The target is an anti-sigma factor antagonist from Deferribacterales.

Target sequence: MMKIHTEDYGQFKVLKVAGKVDILTSSEIRAKLADVARARISVLVVDLDKVVYMDSSGLATFLEGLKSMKEYGGVLRLVNVPERIDKVLKLMKLDQVFEVYDSVDEASRGK

Starting nanobody, numbered sequentially along the chain: DVQLQASGGGSVQAGGSLRLSCVASQNILEDGVVGWYRQVPGSQRERVALIFLGVSLYAGSVEGRFTISRDNAKNSIYLQMNNLKPEDSAVYYCRATLGGDYWGQGTQVTVSS

Predicted starting complex, target first:
Amino acid sequence: MMKIHTEDYGQFKVLKVAGKVDILTSSEIRAKLADVARARISVLVVDLDKVVYMDSSGLATFLEGLKSMKEYGGVLRLVNVPERIDKVLKLMKLDQVFEVYDSVDEASRGK
Amino acid sequence: DVQLQASGGGSVQAGGSLRLSCVASQNILEDGVVGWYRQVPGSQRERVALIFLGVSLYAGSVEGRFTISRDNAKNSIYLQMNNLKPEDSAVYYCRATLGGDYWGQGTQVTVSS
Repeated sequence: MMKIHTEDYGQFKVLKVAGKVDILTSSEIRAKLADVARARISVLVVDLDKVVYMDSSGLATFLEGLKSMKEYGGVLRLVNVPERIDKVLKLMKLDQVFEVYDSVDEASRGK
Repeated sequence: DVQLQASGGGSVQAGGSLRLSCVASQNILEDGVVGWYRQVPGSQRERVALIFLGVSLYAGSVEGRFTISRDNAKNSIYLQMNNLKPEDSAVYYCRATLGGDYWGQGTQVTVSS
């Protein structure tokens, strides 16, 4: 089971994801990312602190969101990446594609 | 053991086109992150394009001019390069990550003004 919660901070938005992110649940994330892109949100921070599992379909879904936001100059940043998921990012060399930060505050500013 | 062989480089005038090919020795393309990188002497390799599960991403400097594609039946990845500029001159490398991190040997692209 997966849950998504969105928080607005004026200058940026946070998408909090909890549970398993896989082919069965990625459609919900894709819909939220489409809403973000439609609204032309400048900075989206994706908080993965409560994600317990993510496969390649989940990673591709976030990459699709990053691509969509890039078209209007927006950015998608990851925070609180669990160690297991961080290891997968590095193994696939997607850590060189996604911006990863240690906190929402840092991610909101790009530091 | 997976080998990647890049080809299709050459010399063209600015505004011209080239198509790079990269052939894998095994069928490794569908689930991995695959892409093209380029390197100018004295610099680090930079990502030009990647494709991962149907999502393609491009460097800003080549967006709209370059297209990455793959042909799973031929175990091949392509980079179509249109409207080439002198700053596109570099050695181009294909890369694939699936169970390992594999690089092609590179193919030279030279664009003259």

All structures and outcomes here are computed, so each verdict reflects a modelled interface and not a laboratory measurement.

## Round 1: L98G

With L98G, the nanobody is predicted to bind much better. Leu98, in CDR3, has no consistent contact with the target, and the glycine that replaces it only grazes target Leu91 and Met92. Such light contact hardly explains the gain. Glycine has no side chain and allows unusual backbone angles, so it may let the loop settle more comfortably. This variant becomes the working design.

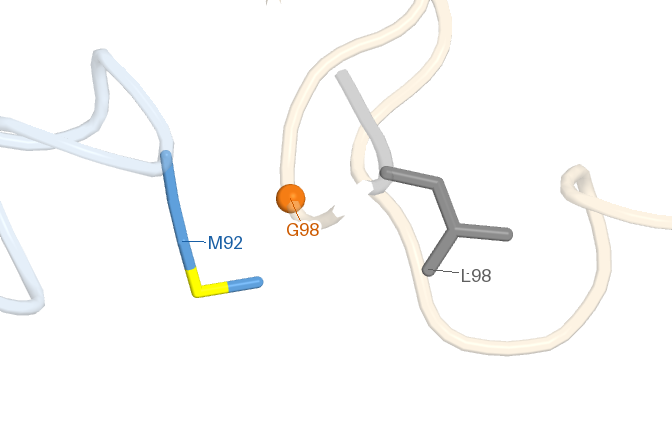
L98G beside target Met92, with the old side chain in gray, the new in orange and target residues in blue. Dashes in these pictures mark polar contacts in a single prediction; the discussion ignores those that don't recur across predictions.

## Round 2: F52R

F52R sharply decreases predicted affinity. The CDR2 residue Phe52 rests against target Ser56, Leu59, Ala60, Leu63, Met92 and Leu94, a largely hydrophobic patch. With arginine there, the model finds no reliable placement for the nanobody. The likely reason is that the patch suits a flat, nonpolar ring and offers nothing to compensate a buried charge. Phe52 stays.

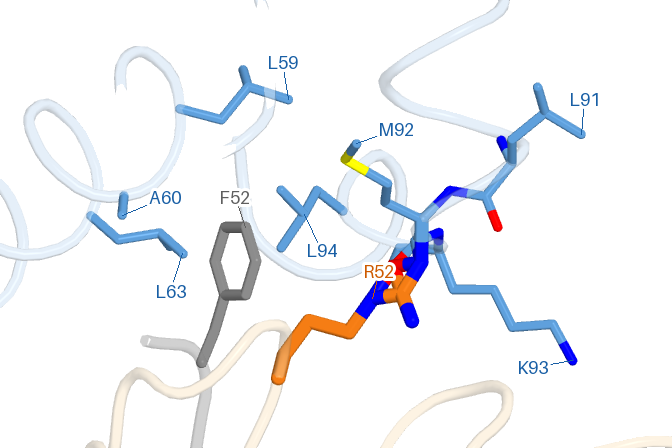
F52R among target Leu59, Ala60, Leu63, Met92 and Leu94.

## Round 3: V33K+F52Q

The V33K+F52Q variant is predicted to bind far worse. In the working design, Val33 of CDR1 joins Phe52 in covering target Met92 and Leu94. Once lysine and glutamine replace them, the binding position becomes uncertain. Both bring polar groups to a greasy surface, so either could be responsible, and neither is kept.

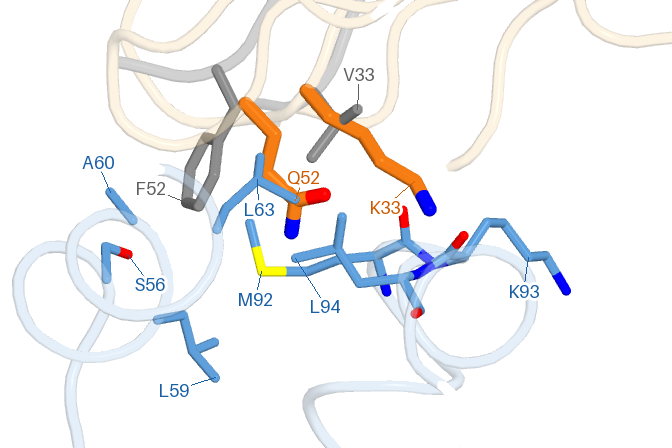
V33K+F52Q laid onto the earlier design's pose, near target Leu59, Leu63, Met92 and Leu94.

## Round 4: D31L+S56A+T97V

Predicted affinity is much lower with D31L+S56A+T97V. Binder position 31 stays at the fringe, brushing target Met92 as either residue. Binder Ala56 retains the backbone hydrogen bond to target Lys67 but cannot make serine's side-chain bond.

In CDR3, Val97 lies against target Met92 and Lys93 as threonine does, without the hydrogen bond to the Met92 backbone, and binder Arg95 loses its packing against Lys93. The lost hydrogen bonds are plausible costs, but this round cannot separate the substitutions. The working design is unchanged.

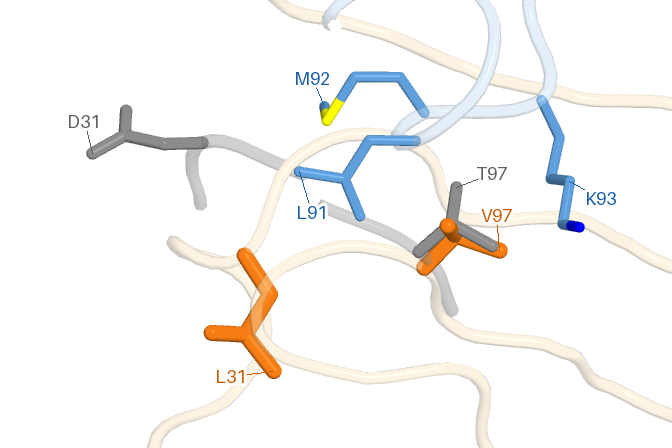
The T97V and D31L substitutions, with target Leu91, Met92 and Lys93.

## Round 5: D31L+S56A

D31L+S56A is also predicted to bind much worse than the working design. Binder Ala56 again lacks the side-chain bond to target Lys67, and Leu31 only skims target Met92, while binder Asp101 moves against target Lys93.

This pair is therefore enough for a large loss without T97V. The cause could be the missing hydroxyl at 56, a hydrophobic leucine with little to bury itself against at 31, or both. The pair is dropped.

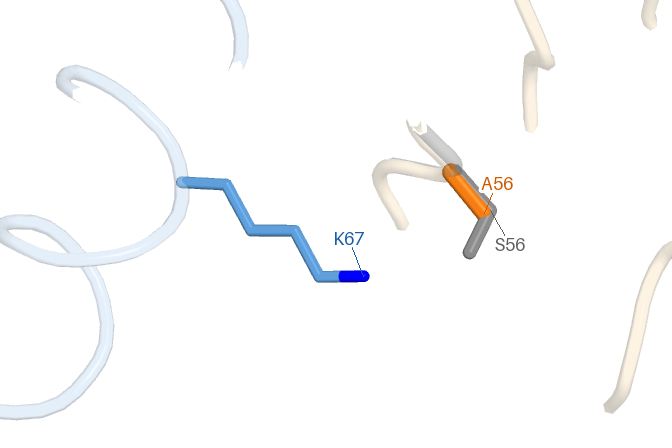
S56A next to target Lys67.

## Round 6: L57A+R95W

Combining L57A+R95W lowers predicted affinity greatly. Binder Leu57 normally lies along a target helix, against Leu63, Leu66 and Lys67. Binder Arg95 touches target Lys93 despite their like charges.

The variant cannot be docked with confidence. Alanine probably leaves the helix poorly covered, and tryptophan may be too bulky at the base of CDR3. Any benefit from removing the charge repulsion is hidden, and both original residues remain.

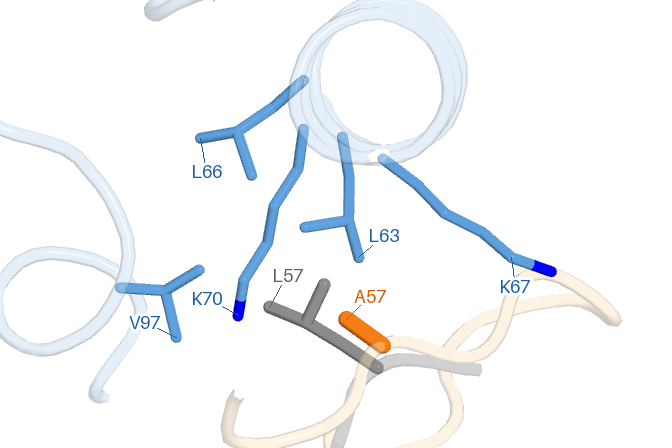
L57A facing target Leu63, Leu66, Lys67, Lys70 and Val97.

## Round 7: V33M+T97M+D101E

For V33M+T97M+D101E, predicted affinity is far lower. Beforehand, binder Val33 and Thr97 sit against the target stretch from Met92 to Leu94, and Asp101 lightly meets target Lys93. Afterwards the model settles on no dependable arrangement.

Every replacement is longer than the original, so crowding is a reasonable guess, though the culprit is unknown. None is carried forward.

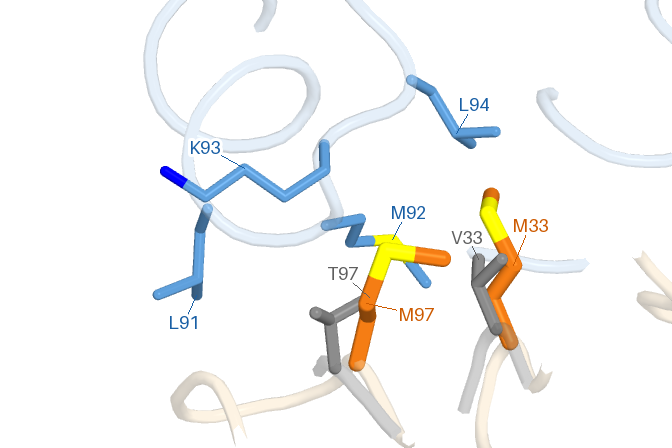
T97M and V33M laid onto the earlier design's pose, beside target Leu91, Met92, Lys93 and Leu94.

## Round 8: D31N+G54Y+G100N

D31N+G54Y+G100N increases predicted affinity. Binder Gly54 has no lasting contact, whereas Tyr54 leans against target Ala60 and Glu64 and hydrogen bonds to Arg30, Thr61 and Glu64. Its neighbour Val55 also reaches target Ala60. Tyrosine suits such a mixed surface because it combines a ring for packing with a hydroxyl for polar partners.

Binder Asn31 remains marginal, and Asn100 makes no consistent contact. The contacts thus point to Tyr54, although it is not tested alone. All three substitutions enter the working design.

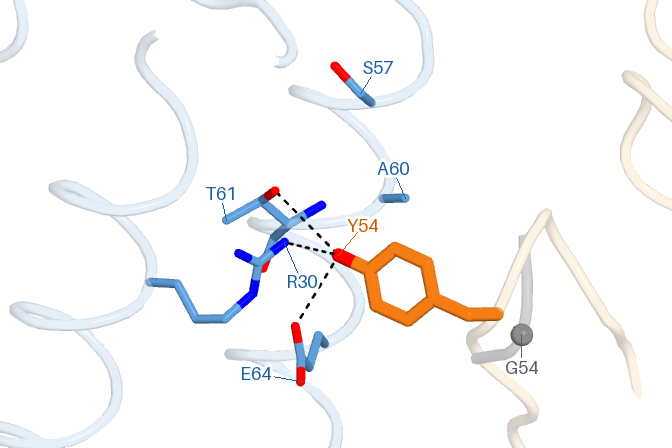
G54Y with target Arg30, Ser57, Ala60, Thr61 and Glu64.

## Round 9: Y54W+T97V

The nanobody is predicted to bind better with Y54W+T97V. Trp54 gives up the hydrogen bonds to target Arg30 and Thr61, keeps one to Glu64, and spreads over Ser57 and Ala60. Val97 stays against target Met92 and Lys93 without threonine's bond to the Met92 backbone. Binder Phe52 also loses contact with Met92.

Hydrogen bonds are lost, yet the prediction improves. Nonpolar coverage may matter more at these sites, since a hydrogen bond to the target partly just replaces one to water. The two substitutions are adopted together, with their separate shares unknown.

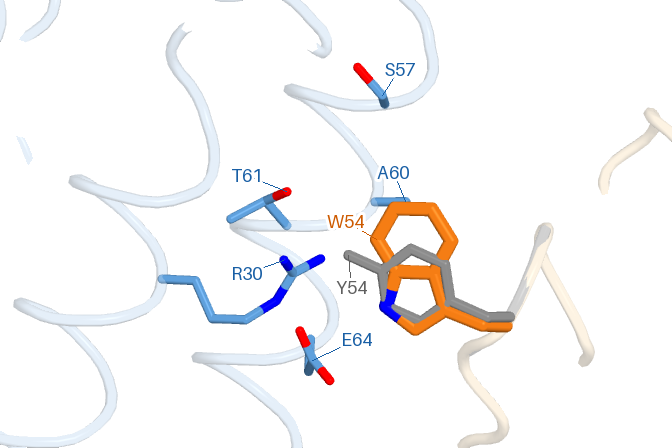
Y54W over target Ser57 and Ala60, with Arg30, Thr61 and Glu64 nearby.

## Round 10: V55S+R95F

V55S+R95F brings a large decrease in predicted affinity. Binder Val55 nestles among target Ala60, Leu63 and Glu64. Serine instead hydrogen bonds to Glu64 and touches Lys67, while binder Leu57 slips from target Leu63 toward target Val97.

At binder position 95, phenylalanine trades arginine's hydrogen bond with target Gln96 for contact with Leu91 and Met92. Uncovering Leu63 may be costly, but so may the loss of the arginine. Neither substitution is retained.

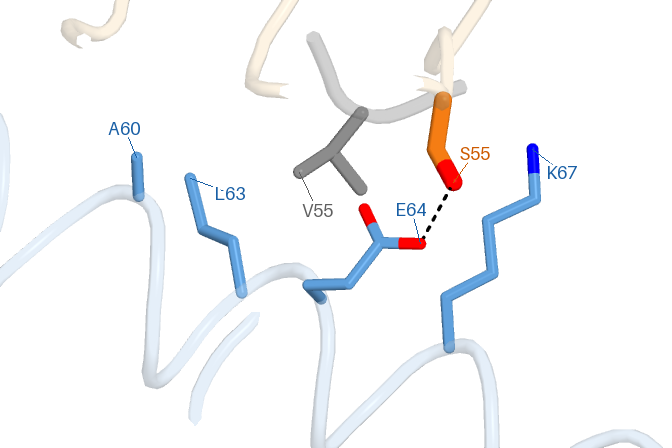
V55S beside target Ala60, Leu63, Glu64 and Lys67.

## Round 11: L53F+Y58F+G99H

With L53F+Y58F+G99H, the design is predicted to bind worse. Each new residue keeps its predecessor's partners: Phe53 meets target Ser56 and Ala60, Phe58 bonds through its backbone to target Lys70, and His99 grazes target Leu91.

The differences appear elsewhere. Binder Trp54 loses target Ser57, binder Val55 loses target Ala60, and binder Arg95 approaches the like-charged target Lys93, although binder Ser56 regains a side-chain bond to Lys67. A bulkier residue at 53 may nudge its neighbours off the helix, but that is untested. The working design stands.

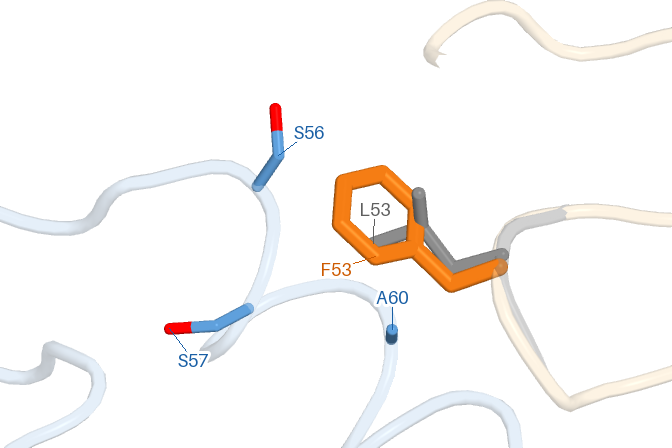
L53F against target Ser56, Ser57 and Ala60.

## Round 12: W54G+S56T

Predicted affinity is lower for W54G+S56T. Glycine forfeits the contacts of Trp54 with target Ser57, Ala60 and Glu64. Binder Thr56 keeps the backbone bond to target Lys67 and adds one from its side chain, while binder Phe52 and Arg95 regain contact with target Met92 and Lys93, respectively.

These gains apparently fail to make up for the missing ring, though threonine could carry a cost of its own. The variant is set aside.

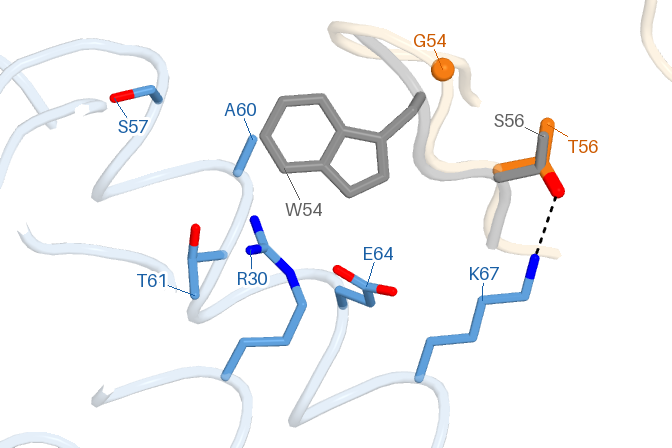
W54G+S56T with target Ser57, Ala60, Glu64 and Lys67.

## Round 13: L53M+V55L

L53M+V55L is predicted to bind far worse. The nanobody takes a different pose, in which Met53 leaves target Ser56 and occupies Val55's former site at Ala60, Leu63 and Glu64. Leu55 is left only brushing target Leu63, Met92 and Leu94.

Both substitutions preserve hydrophobic character, which suggests that length and branching also matter in this CDR2 turn. Leu53 and Val55 stay.

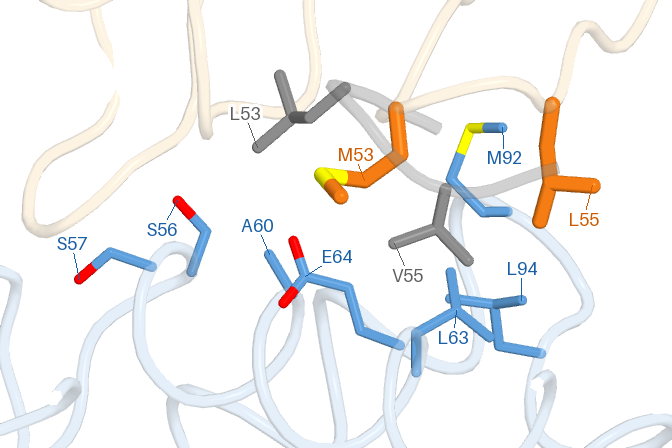
L53M+V55L with target Ser56, Ala60, Leu63, Glu64, Met92 and Leu94.

## Round 14: W54D

On its own, W54D decreases predicted affinity steeply. Aspartate makes no stable contact where tryptophan covers target Ser57 and Ala60 and bonds to Glu64. Binder Ser56 recovers its side-chain bond to target Lys67, without rescuing the result.

This single substitution shows that position 54 matters. Besides removing the ring, it probably puts an unwelcome negative charge near Glu64, which would fit a larger loss than the glycine variant shows. Trp54 is kept.

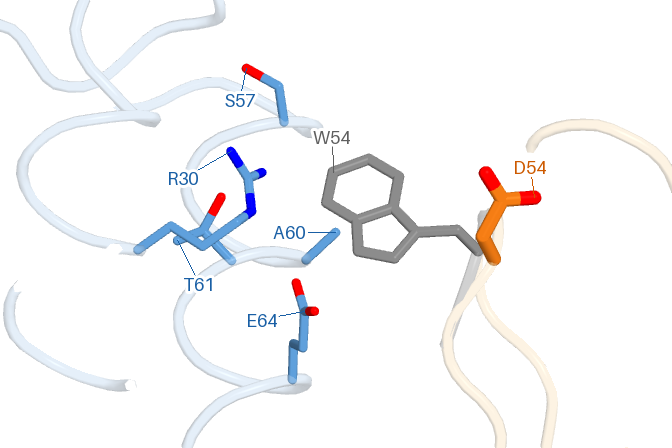
W54D near target Arg30, Ser57, Ala60, Thr61 and Glu64.

## Round 15: V33F+F52Q+R95Y

The predicted affinity of V33F+F52Q+R95Y is much lower. The pose shifts, and Phe33 takes over much of Phe52's site, touching target Ser56, Leu59, Ala60, Leu63 and Met92, while Gln52 retains only Ala60. Tyr95 contacts target Met92 in place of arginine's bond to Gln96.

Binder Tyr37, Trp54 and Asp101 gain contacts with target Met92, Arg30 and Leu91, respectively. However, binder Leu53 comes off the target and Leu57 loses target Lys67. A ring supplied from CDR1 seems to fill the patch at the expense of CDR2's fit. The variant is not adopted.

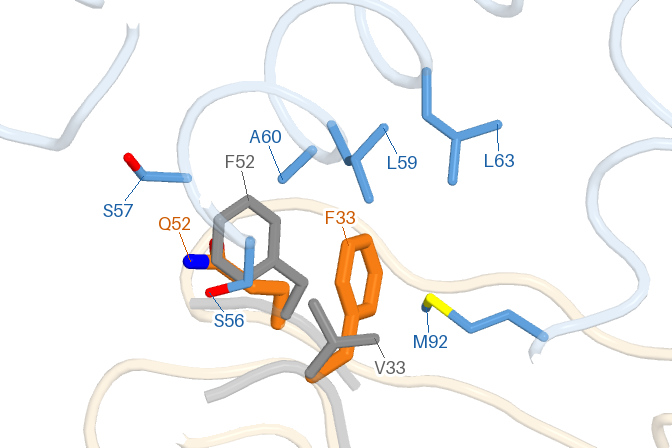
F52Q and V33F, with the old binder laid onto the new pose, near target Ser56, Leu59, Ala60, Leu63 and Met92.

## Round 16: N31D+W54D+N100G

N31D+W54D+N100G is predicted to bind much worse. Restoring the starting residues at binder positions 31 and 100 leaves their contacts as they were, faint at 31 and absent at 100. Asp54 again fails to engage the target. Binder Ser56 bonds to target Lys67 through its side chain, and binder Arg95 sits near the like charge of Lys93.

Because W54D alone causes a large loss, this round says little about the asparagines. The working design keeps both, along with Trp54.

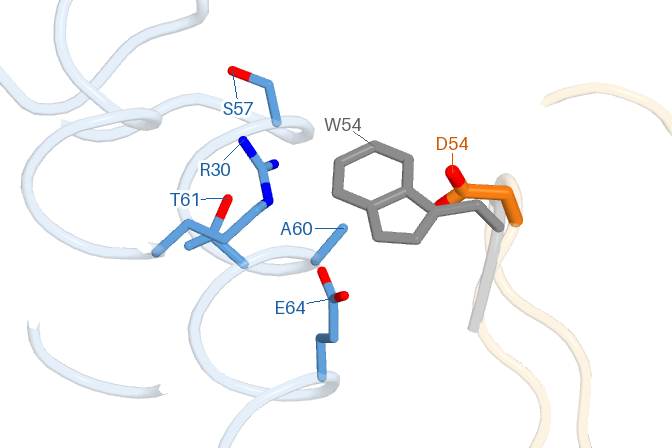
W54D shown with target Arg30, Ser57, Ala60 and Glu64.

## Round 17: N31G+W54R+S56A

Predicted affinity decreases greatly with N31G+W54R+S56A. Arg54 forms a salt bridge with target Glu64, but it also approaches the positively charged target Arg30 and no longer covers Ser57 and Ala60. Binder Gly31 still skims target Met92, and Ala56 preserves the backbone bond to target Lys67.

With opposite target charges flanking position 54, either charge on the binder may meet repulsion. The other substitutions could contribute too, since S56A has appeared in earlier large losses. None is kept.

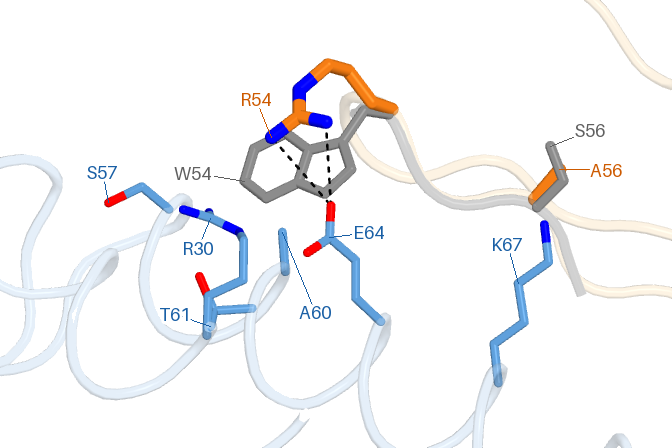
W54R and S56A with target Arg30, Ala60, Glu64 and Lys67.

## What the predictions favor

The best design overall comes from round 9 and carries D31N+G54W+T97V+L98G+G100N. It has a confidently modelled interface and is predicted to bind much better than the starting nanobody.

Final sequence: DVQLQASGGGSVQAGGSLRLSCVASQNILENGVVGWYRQVPGSQRERVALIFLWVSLYAGSVEGRFTISRDNAKNSIYLQMNNLKPEDSAVYYCRAVGGNDYWGQGTQVTVSS

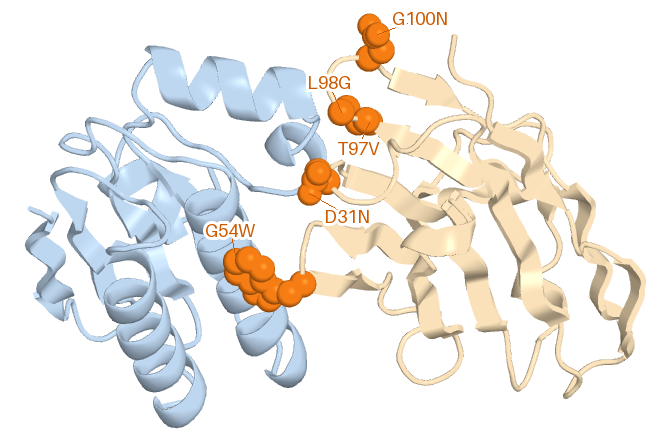
The final complex, with the target in pale blue, the binder in pale orange and side chains that differ from the start as orange spheres.

CDR2 carries most of the interface. The predictions favor phenylalanine at binder position 52, over the hydrophobic patch of target Leu59, Ala60, Leu63 and Leu94. At 54 they favor a large, neutral aromatic residue that covers target Ala60 and donates a hydrogen bond to Glu64. Binder Leu53, Val55 and Leu57 complete the nonpolar face, though their replacements are only tested in combinations. Binder Ser56 and Tyr58 bond through their backbones to target Lys67 and Lys70, and serine remains the safer choice at 56.

Around target Met92 to Leu94, compact residues fare best: valine at binder positions 33 and 97, and glycine at 98, the only substitution shown to raise predicted affinity by itself. Binder Arg47 and Arg95 hydrogen bond to target Gln96, and Asp101 rests against target Lys93.

The predictions argue against polar or charged residues at 52, charge at 54, and combinations that enlarge 33, 53 or 55 or put a ring at 95. They also give little reason to trade close nonpolar packing for an extra hydrogen bond or salt bridge.